Student: The target is a DUF1488 domain-containing protein from Alcaligenaceae: MSVNNIVINDNAVNDRSAHVIWFEAAAGERTIQAGVSWEVLRARFGAGVEEASLLDAYHGHRRTLHALAERKFRESHPLPVLLSSADFPSERAGR

The starting nanobody is: ELQLVESGGGLVQAGGSLTVSCAASGFTGGMLFMGWSRQAPGKERELVAGIDFLGSITYADTVKGRFTISRDNAKNTLYLQMNSLKPEDTAMYYCARRLPDFRRGNPRDYWGQGTQVTVSG

Backbone model:
Amino acid sequence: MSVNNIVINDNAVNDRSAHVIWFEAAAGERTIQAGVSWEVLRARFGAGVEEASLLDAYHGHRRTLHALAERKFRESHPLPVLLSSADFPSERAGR
Amino acid sequence: ELQLVESGGGLVQAGGSLTVSCAASGFTGGMLFMGWSRQAPGKERELVAGIDFLGSITYADTVKGRFTISRDNAKNTLYLQMNSLKPEDTAMYYCARRLPDFRRGNPRDYWGQGTQVTVSG
Repeated sequence: MSVNNIVINDNAVNDRSAHVIWFEAAAGERTIQAGVSWEVLRARFGAGVEEASLLDAYHGHRRTLHALAERKFRESHPLPVLLSSADFPSERAGR
Repeated sequence: ELQLVESGGGLVQAGGSLTVSCAASGFTGGMLFMGWSRQAPGKERELVAGIDFLGSITYADTVKGRFTISRDNAKNTLYLQMNSLKPEDTAMYYCARRLPDFRRGNPRDYWGQGTQVTVSG
């Protein structure tokens, strides 16, 4: 995908040290580094205990995760944008 | 061009102190991890200390309490302060950075050429 000569890659990077799935997201005319914690993927997006299920959950909810990352970026959060449990209050955990 | 340049190595007596530095240039994007590894003759390279993207610091058990990692973001420089040095700390010390490679979908490591630290007993 290319927007105004910006290339956005669809691949994600699993960071086993920080327990985060990192991805590139578009925010307006720029590319940002965003991430979602393993905890959030398991608690709110259907990931299981196996590590492979984390990438499956990310890809299955990619559109939502990208929109949430863009929203958090627009609200002046610093880069990288990290979607963590603090971004999903416990009342929302009921889905 | 992405570059990591270590400096500050040398010869020091056991019980002494030494600080090594790593100047980085060309690194403008995301970062997952930065740190120090070492390799003694005939041994595997081992992680000594690191800082993740959240600023969380990790030390190898063999250096905990004696070594301190720190960074100066304005100078794009990573430091390792080494106190109470022992002969077994003798090694080539390498600065490293890990970045995301979104084209391949995996992390990618960059290394400097190293700086020698020699601790004499």

Tutor: The structures and binding effects discussed here, however plausible, are computed predictions rather than measurements.

Student: Numbering sequentially along each chain, how does a candidate with the binder replacements L32I, F53I, L54I and R104K fare?

Tutor: It is predicted to bind much more weakly than the start, which remains the reference, our best design so far. Originally, L32 in CDR1 rests on target W22, and F53 in CDR2 covers target A18, V20, W22 and L82, while L54 and R104 only graze the surface. The candidate has no reliable placement. Reshaping that hydrophobic contact may be responsible, but no replacement is isolated.

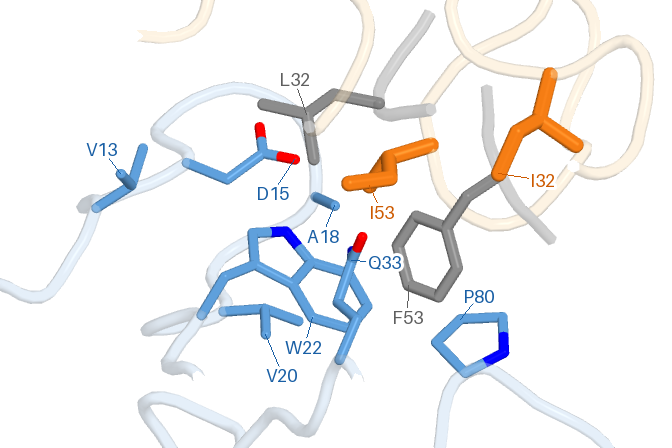
F53I and L32I are overlaid on the reference pose near target V20 and W22, with old side chains gray, new ones orange and target residues blue. Throughout, dashed lines are the polar contacts of just the one model drawn; the text goes by what most predictions agree on, which may be fewer bonds.

Student: What about R103W alone, in CDR3?

Tutor: Binding is far less likely, by the model. R103 only brushes target N11, yet with tryptophan no convincing complex forms. So light a contact hardly explains this; perhaps the rigid ring does not fit.

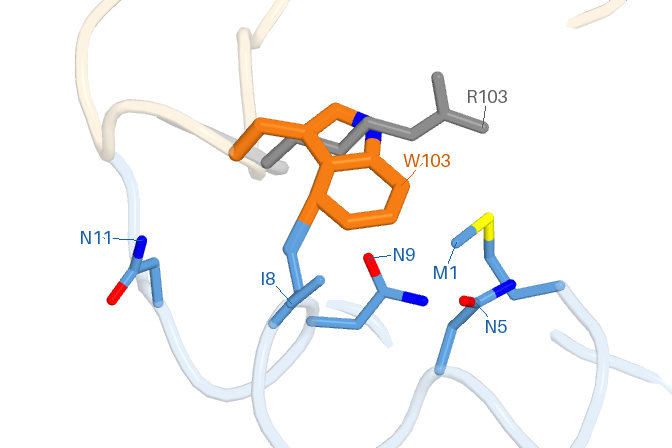
R103W is shown near target N9 and N11.

Student: And G30N and M31L in CDR1, with R103S and P107I in CDR3?

Tutor: This candidate is predicted to bind more tightly and becomes the reference. Where G30 and M31 skimmed target Q33, N30 now lies against target L79 and P80, and L31 has no lasting contact. S103 makes a backbone hydrogen bond to target N11. I107 keeps proline's contact with target V13 and adds D15, which also gains a salt bridge from binder R98. Binder P100 shifts from target V13 to Q33. All four replacements carry forward.

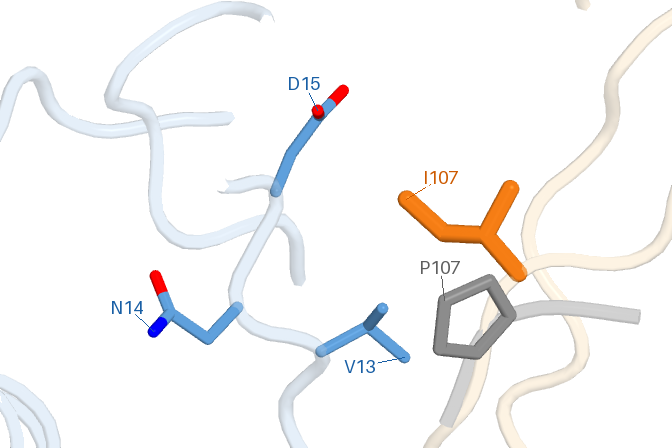
P107I is shown beside target V13, N14 and D15.

Student: What do N30G, R98E and D101S do?

Tutor: Predicted binding is much weaker, with no dependable pose. In the reference, N30 meets target L79 and P80, D101 grazes target V13, and R98 pairs with target D15. Glutamate would bring like charges together there, a plausible but unisolated cause.

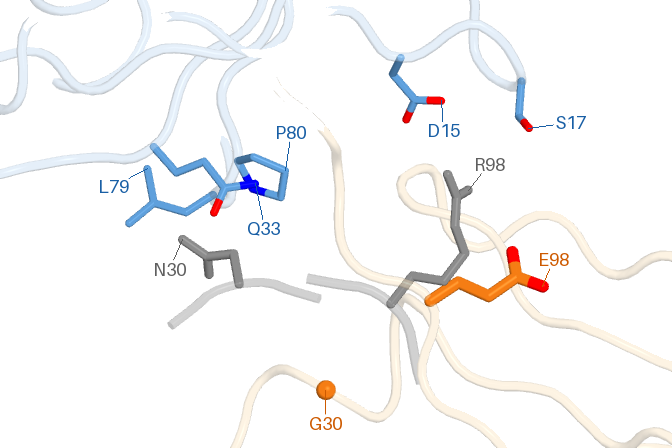
N30G and R98E are overlaid on the reference pose near target D15, L79 and P80.

Student: Suppose N30G comes with F102P and G105V?

Tutor: That candidate is far less likely to bind, by the model, and cannot be placed reliably. F102 in CDR3 nestles among target V13, W22, F23, E24 and Q33, with a backbone hydrogen bond to N11. Proline removes the aromatic ring and constrains the backbone, while valine may crowd the spot where G105 skims target N11, A12 and V13.

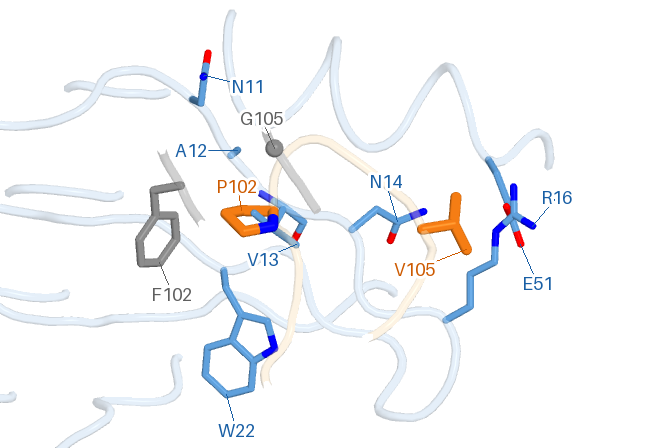
F102P and G105V are overlaid on the reference pose near target N11, V13 and W22.

Student: How about L32I, P100Y, G105T and I107Q?

Tutor: Together they are predicted to bind much more weakly, leaving the pose uncertain. Several contacts are at stake: L32 with target W22, P100 with target Q33, and I107 with target V13 and D15. Polar glutamine may suit valine poorly, but any of the four could contribute.

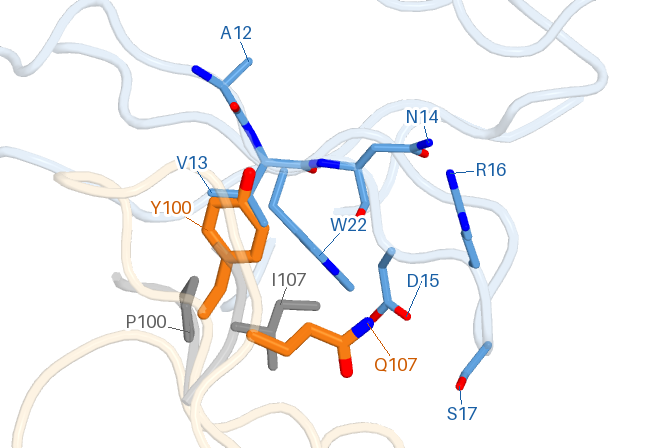
P100Y and I107Q are overlaid on the reference pose near target V13, D15 and W22.

Student: And L31M by itself?

Tutor: It is predicted to bind about as tightly, so the reference stays. Leucine has no stable partner, and methionine merely brushes target P80, which binder N30 stops packing against. Neither side chain seems to contribute much.

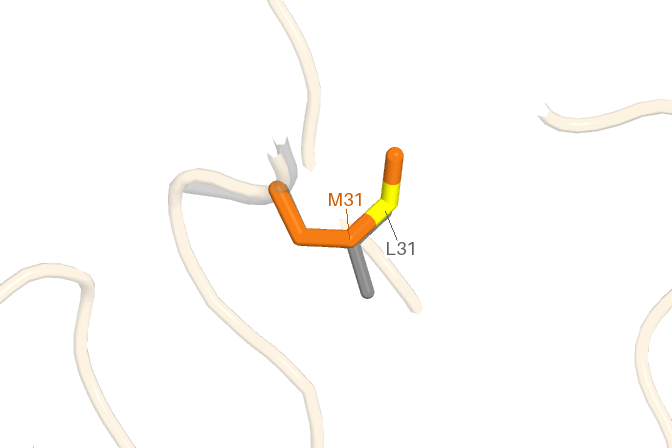
L31M is shown with no target residue close enough to draw.

Student: What happens with N30G, M34W and I107P?

Tutor: The model makes binding far less likely and finds no trustworthy pose. The side chains meeting target L79 and P80, and V13 and D15, both change. M34 in CDR1 has no regular target contact, so any harm from tryptophan might come through the nanobody's own packing.

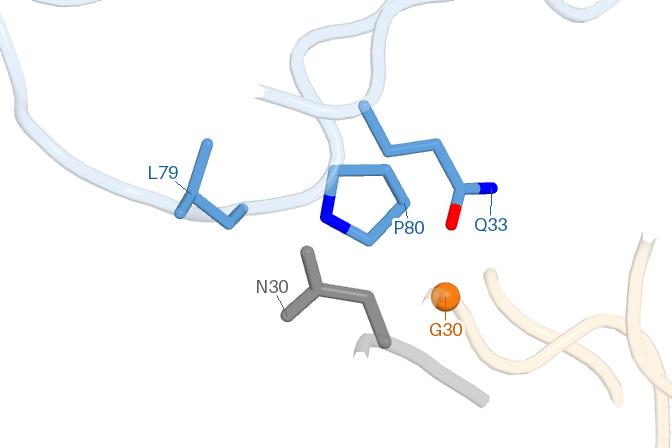
N30G is shown near target Q33, L79 and P80.

Student: And N30L, L32G and D101S?

Tutor: This one is predicted to bind more weakly. L30 lets go of target L79 and P80, G32 loses target W22, and S101 grazes target V13 as aspartate did. Binder R98 loses its salt bridge. Binder F53 gains target A18 and V20, and P100 trades target Q33 for W22, apparently without making up the losses.

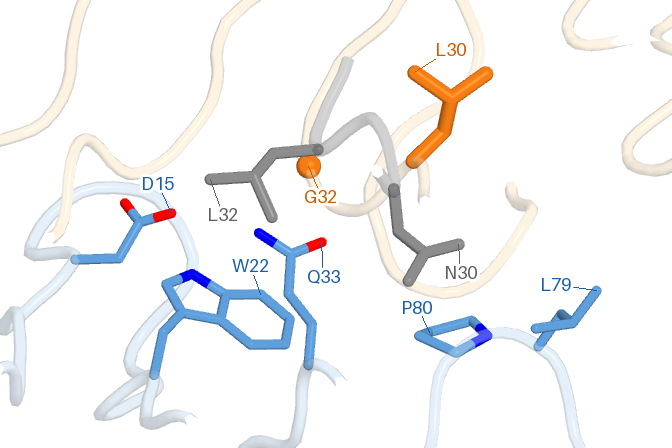
N30L and L32G are shown near target W22, L79 and P80.

Student: What of N30R, R98G, G105A and I107L?

Tutor: Much weaker binding is predicted, with no clear placement. Glycine cannot reproduce R98's salt bridge to target D15 and might loosen CDR3, but its effect cannot be separated from the other three.

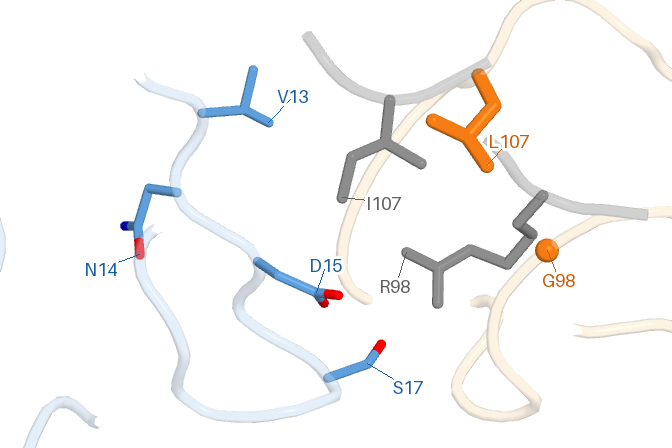
I107L and R98G are overlaid on the reference pose near target V13 and D15.

Student: How do N30G, L99V and G105N compare?

Tutor: The candidate is less likely to bind, by the model. G30 exchanges packing on target L79 and P80 for a backbone hydrogen bond to Q33. Binder position 99 still lacks a steady partner, and N105 skims target N11, A12 and V13 as glycine did. These contacts do not clearly explain the decline.

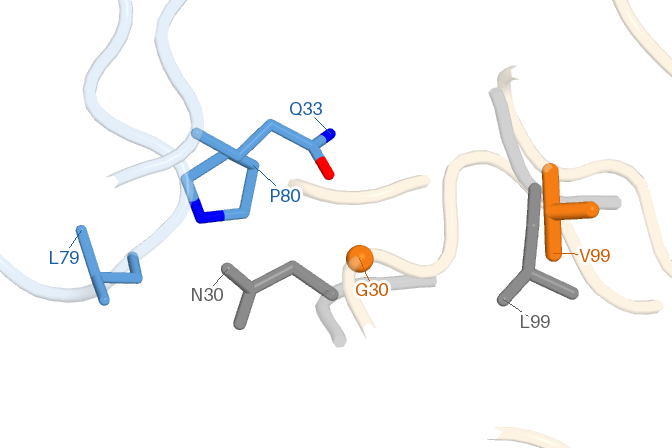
N30G and L99V are shown with target Q33, L79 and P80.

Student: What about R98Y, F102Y, S103N and N106Y, all in CDR3?

Tutor: They make binding far less likely, by the model, and no pose is convincing. Tyrosine at 98 lacks the charge that paired with target D15, and at 102 it adds a hydroxyl where phenylalanine fits against target V13 and W22. Either might hurt, as might the other two.

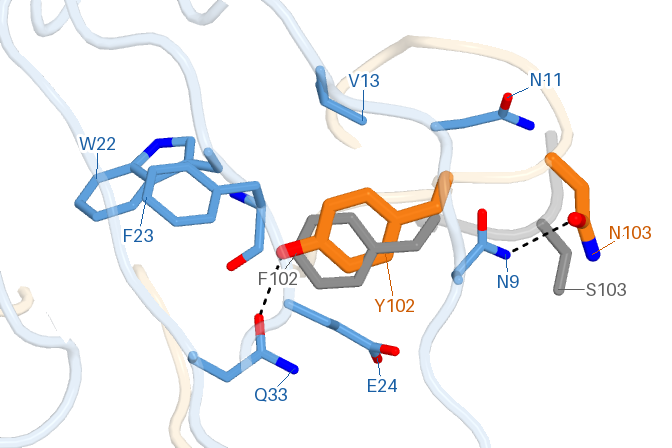
F102Y and S103N are shown near target N11, V13 and W22.

Student: And I107P alone?

Tutor: It is predicted to bind much more weakly. Isoleucine rests on target V13 and D15, whereas proline leaves no reliable pose. This isolates position 107: a longer hydrophobic side chain, or a freer backbone, probably serves this reference better.

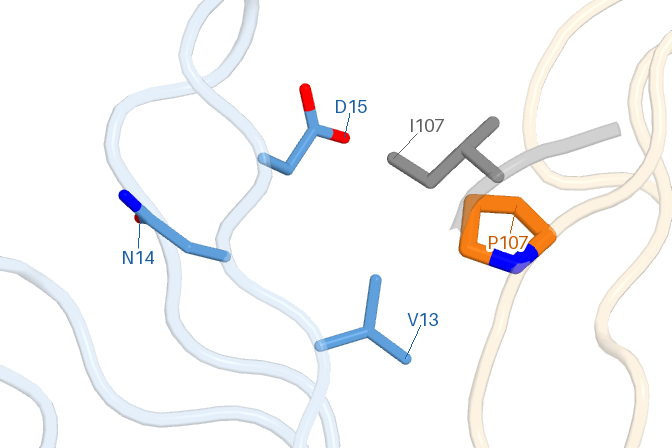
I107P is overlaid on the reference pose beside target V13 and D15.

Student: What follows from F53S, P100A and G105R?

Tutor: Binding is predicted to be far weaker, and the placement is unresolved. F53 leans on target W22 and L82, which small, polar serine would probably cover poorly. Altering P100 against target Q33, or adding bulky arginine near target V13, could also matter.

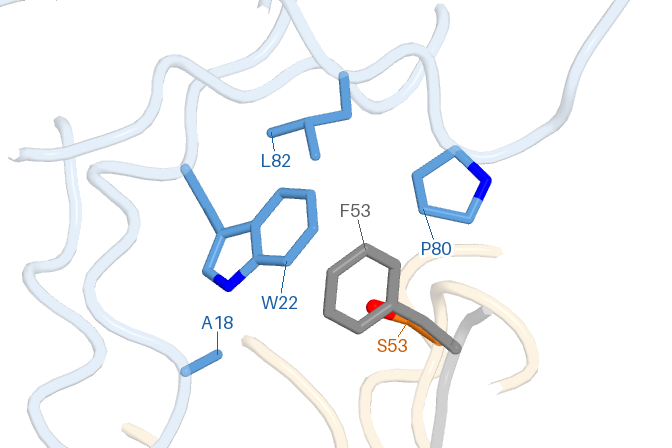
F53S is shown near target A18, W22 and L82.

Student: And N30D, R104D and N106P?

Tutor: By the model, this candidate is much less likely to bind, with no credible pose. N30 meets target L79 and P80, while R104 and N106 only brush target N11 and V13, respectively. Added negative charge or a stiffened CDR3 may be responsible; the contacts cannot say.

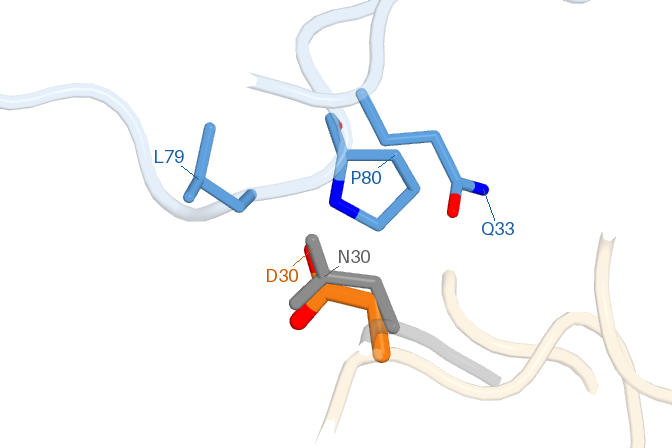
N30D is overlaid on the reference pose near target L79 and P80.

Student: How about N30G, L31M and I107L?

Tutor: This combination is predicted to bind more tightly and becomes the reference. G30 leaves target L79 and P80 for a backbone hydrogen bond to Q33, M31 grazes target P80, and L107 retains target V13 and D15. Binder F53 gains target A18 and P100 gains target W22, although R98 loses its salt bridge, which therefore seems dispensable. L31M alone changes little, and the other two also appear in candidates predicted to be weaker, so the credit stays with the combination.

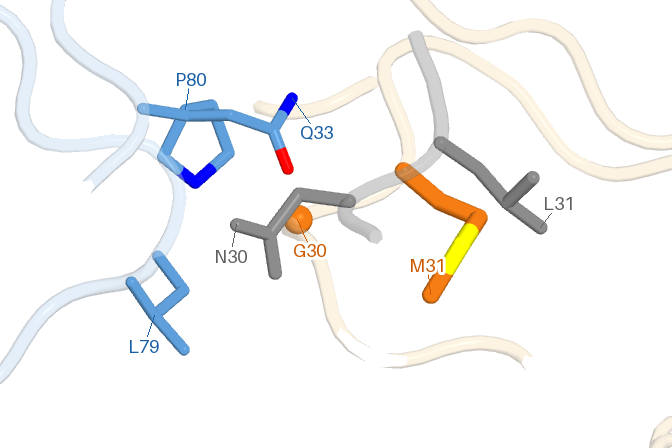
N30G and L31M are shown near target Q33, L79 and P80.

Student: What does L107F do?

Tutor: It is predicted to bind more weakly, so leucine stays. Phenylalanine still meets target V13 and D15, but binder P100 loses target W22. The larger ring may nudge CDR3 out of position.

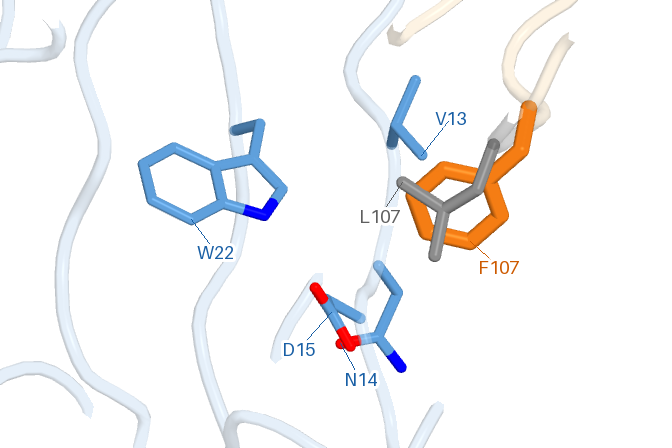
L107F is shown near target V13, D15 and W22.

Student: And L32Y?

Tutor: Tighter binding is predicted, making this the reference. Tyrosine keeps leucine's contact with target W22, extends to Q33 and P80, and hydrogen bonds to Q33. A ring with a polar tip seems to suit this mixed surface. Binder M31 gains a backbone-to-backbone hydrogen bond with target L79, and F53 trades target P80 for V20, while binder G30 and P100 lose their hold on target Q33.

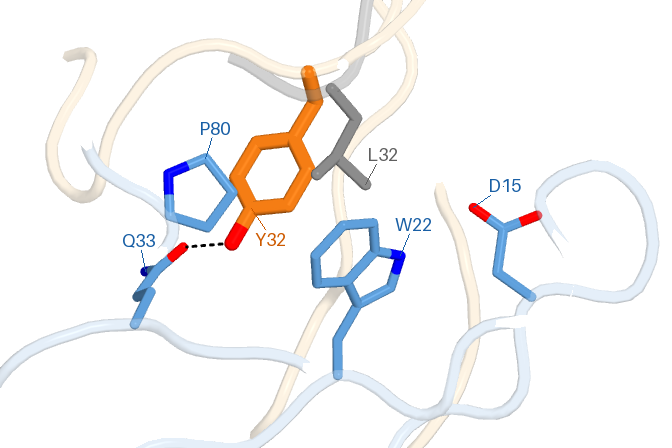
L32Y is shown near target W22, Q33 and P80.

Student: Which design is best overall?

Tutor: The one combining L32Y, R103S and P107L relative to the start: ELQLVESGGGLVQAGGSLTVSCAASGFTGGMYFMGWSRQAPGKERELVAGIDFLGSITYADTVKGRFTISRDNAKNTLYLQMNSLKPEDTAMYYCARRLPDFSRGNLRDYWGQGTQVTVSG

It is predicted to bind much more tightly than the start, with moderate confidence in the modelled interface.

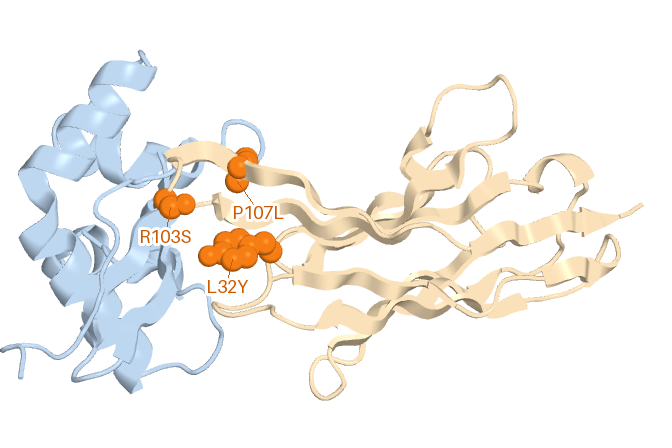
The final complex shows the target in pale blue and the binder in pale orange, with side chains that differ from the start as orange spheres.

Student: So what does this target want from a binder?

Tutor: The predictions favor aromatic side chains around target W22: binder Y32, which also hydrogen bonds to target Q33; F53, covering target A18, V20 and L82; and F102, reaching across to target V13. Binder P100 joins them on target V13 and W22. They favor leucine or isoleucine at binder 107, against target V13 and D15, and accommodate small S103, with its backbone hydrogen bond to target N11.

Single replacements argue against proline or phenylalanine at 107 and tryptophan at 103. Less certainly, because the replacements come in groups, the predictions discourage shrinking 32, 53 or 102, enlarging binder G105, or replacing binder R98.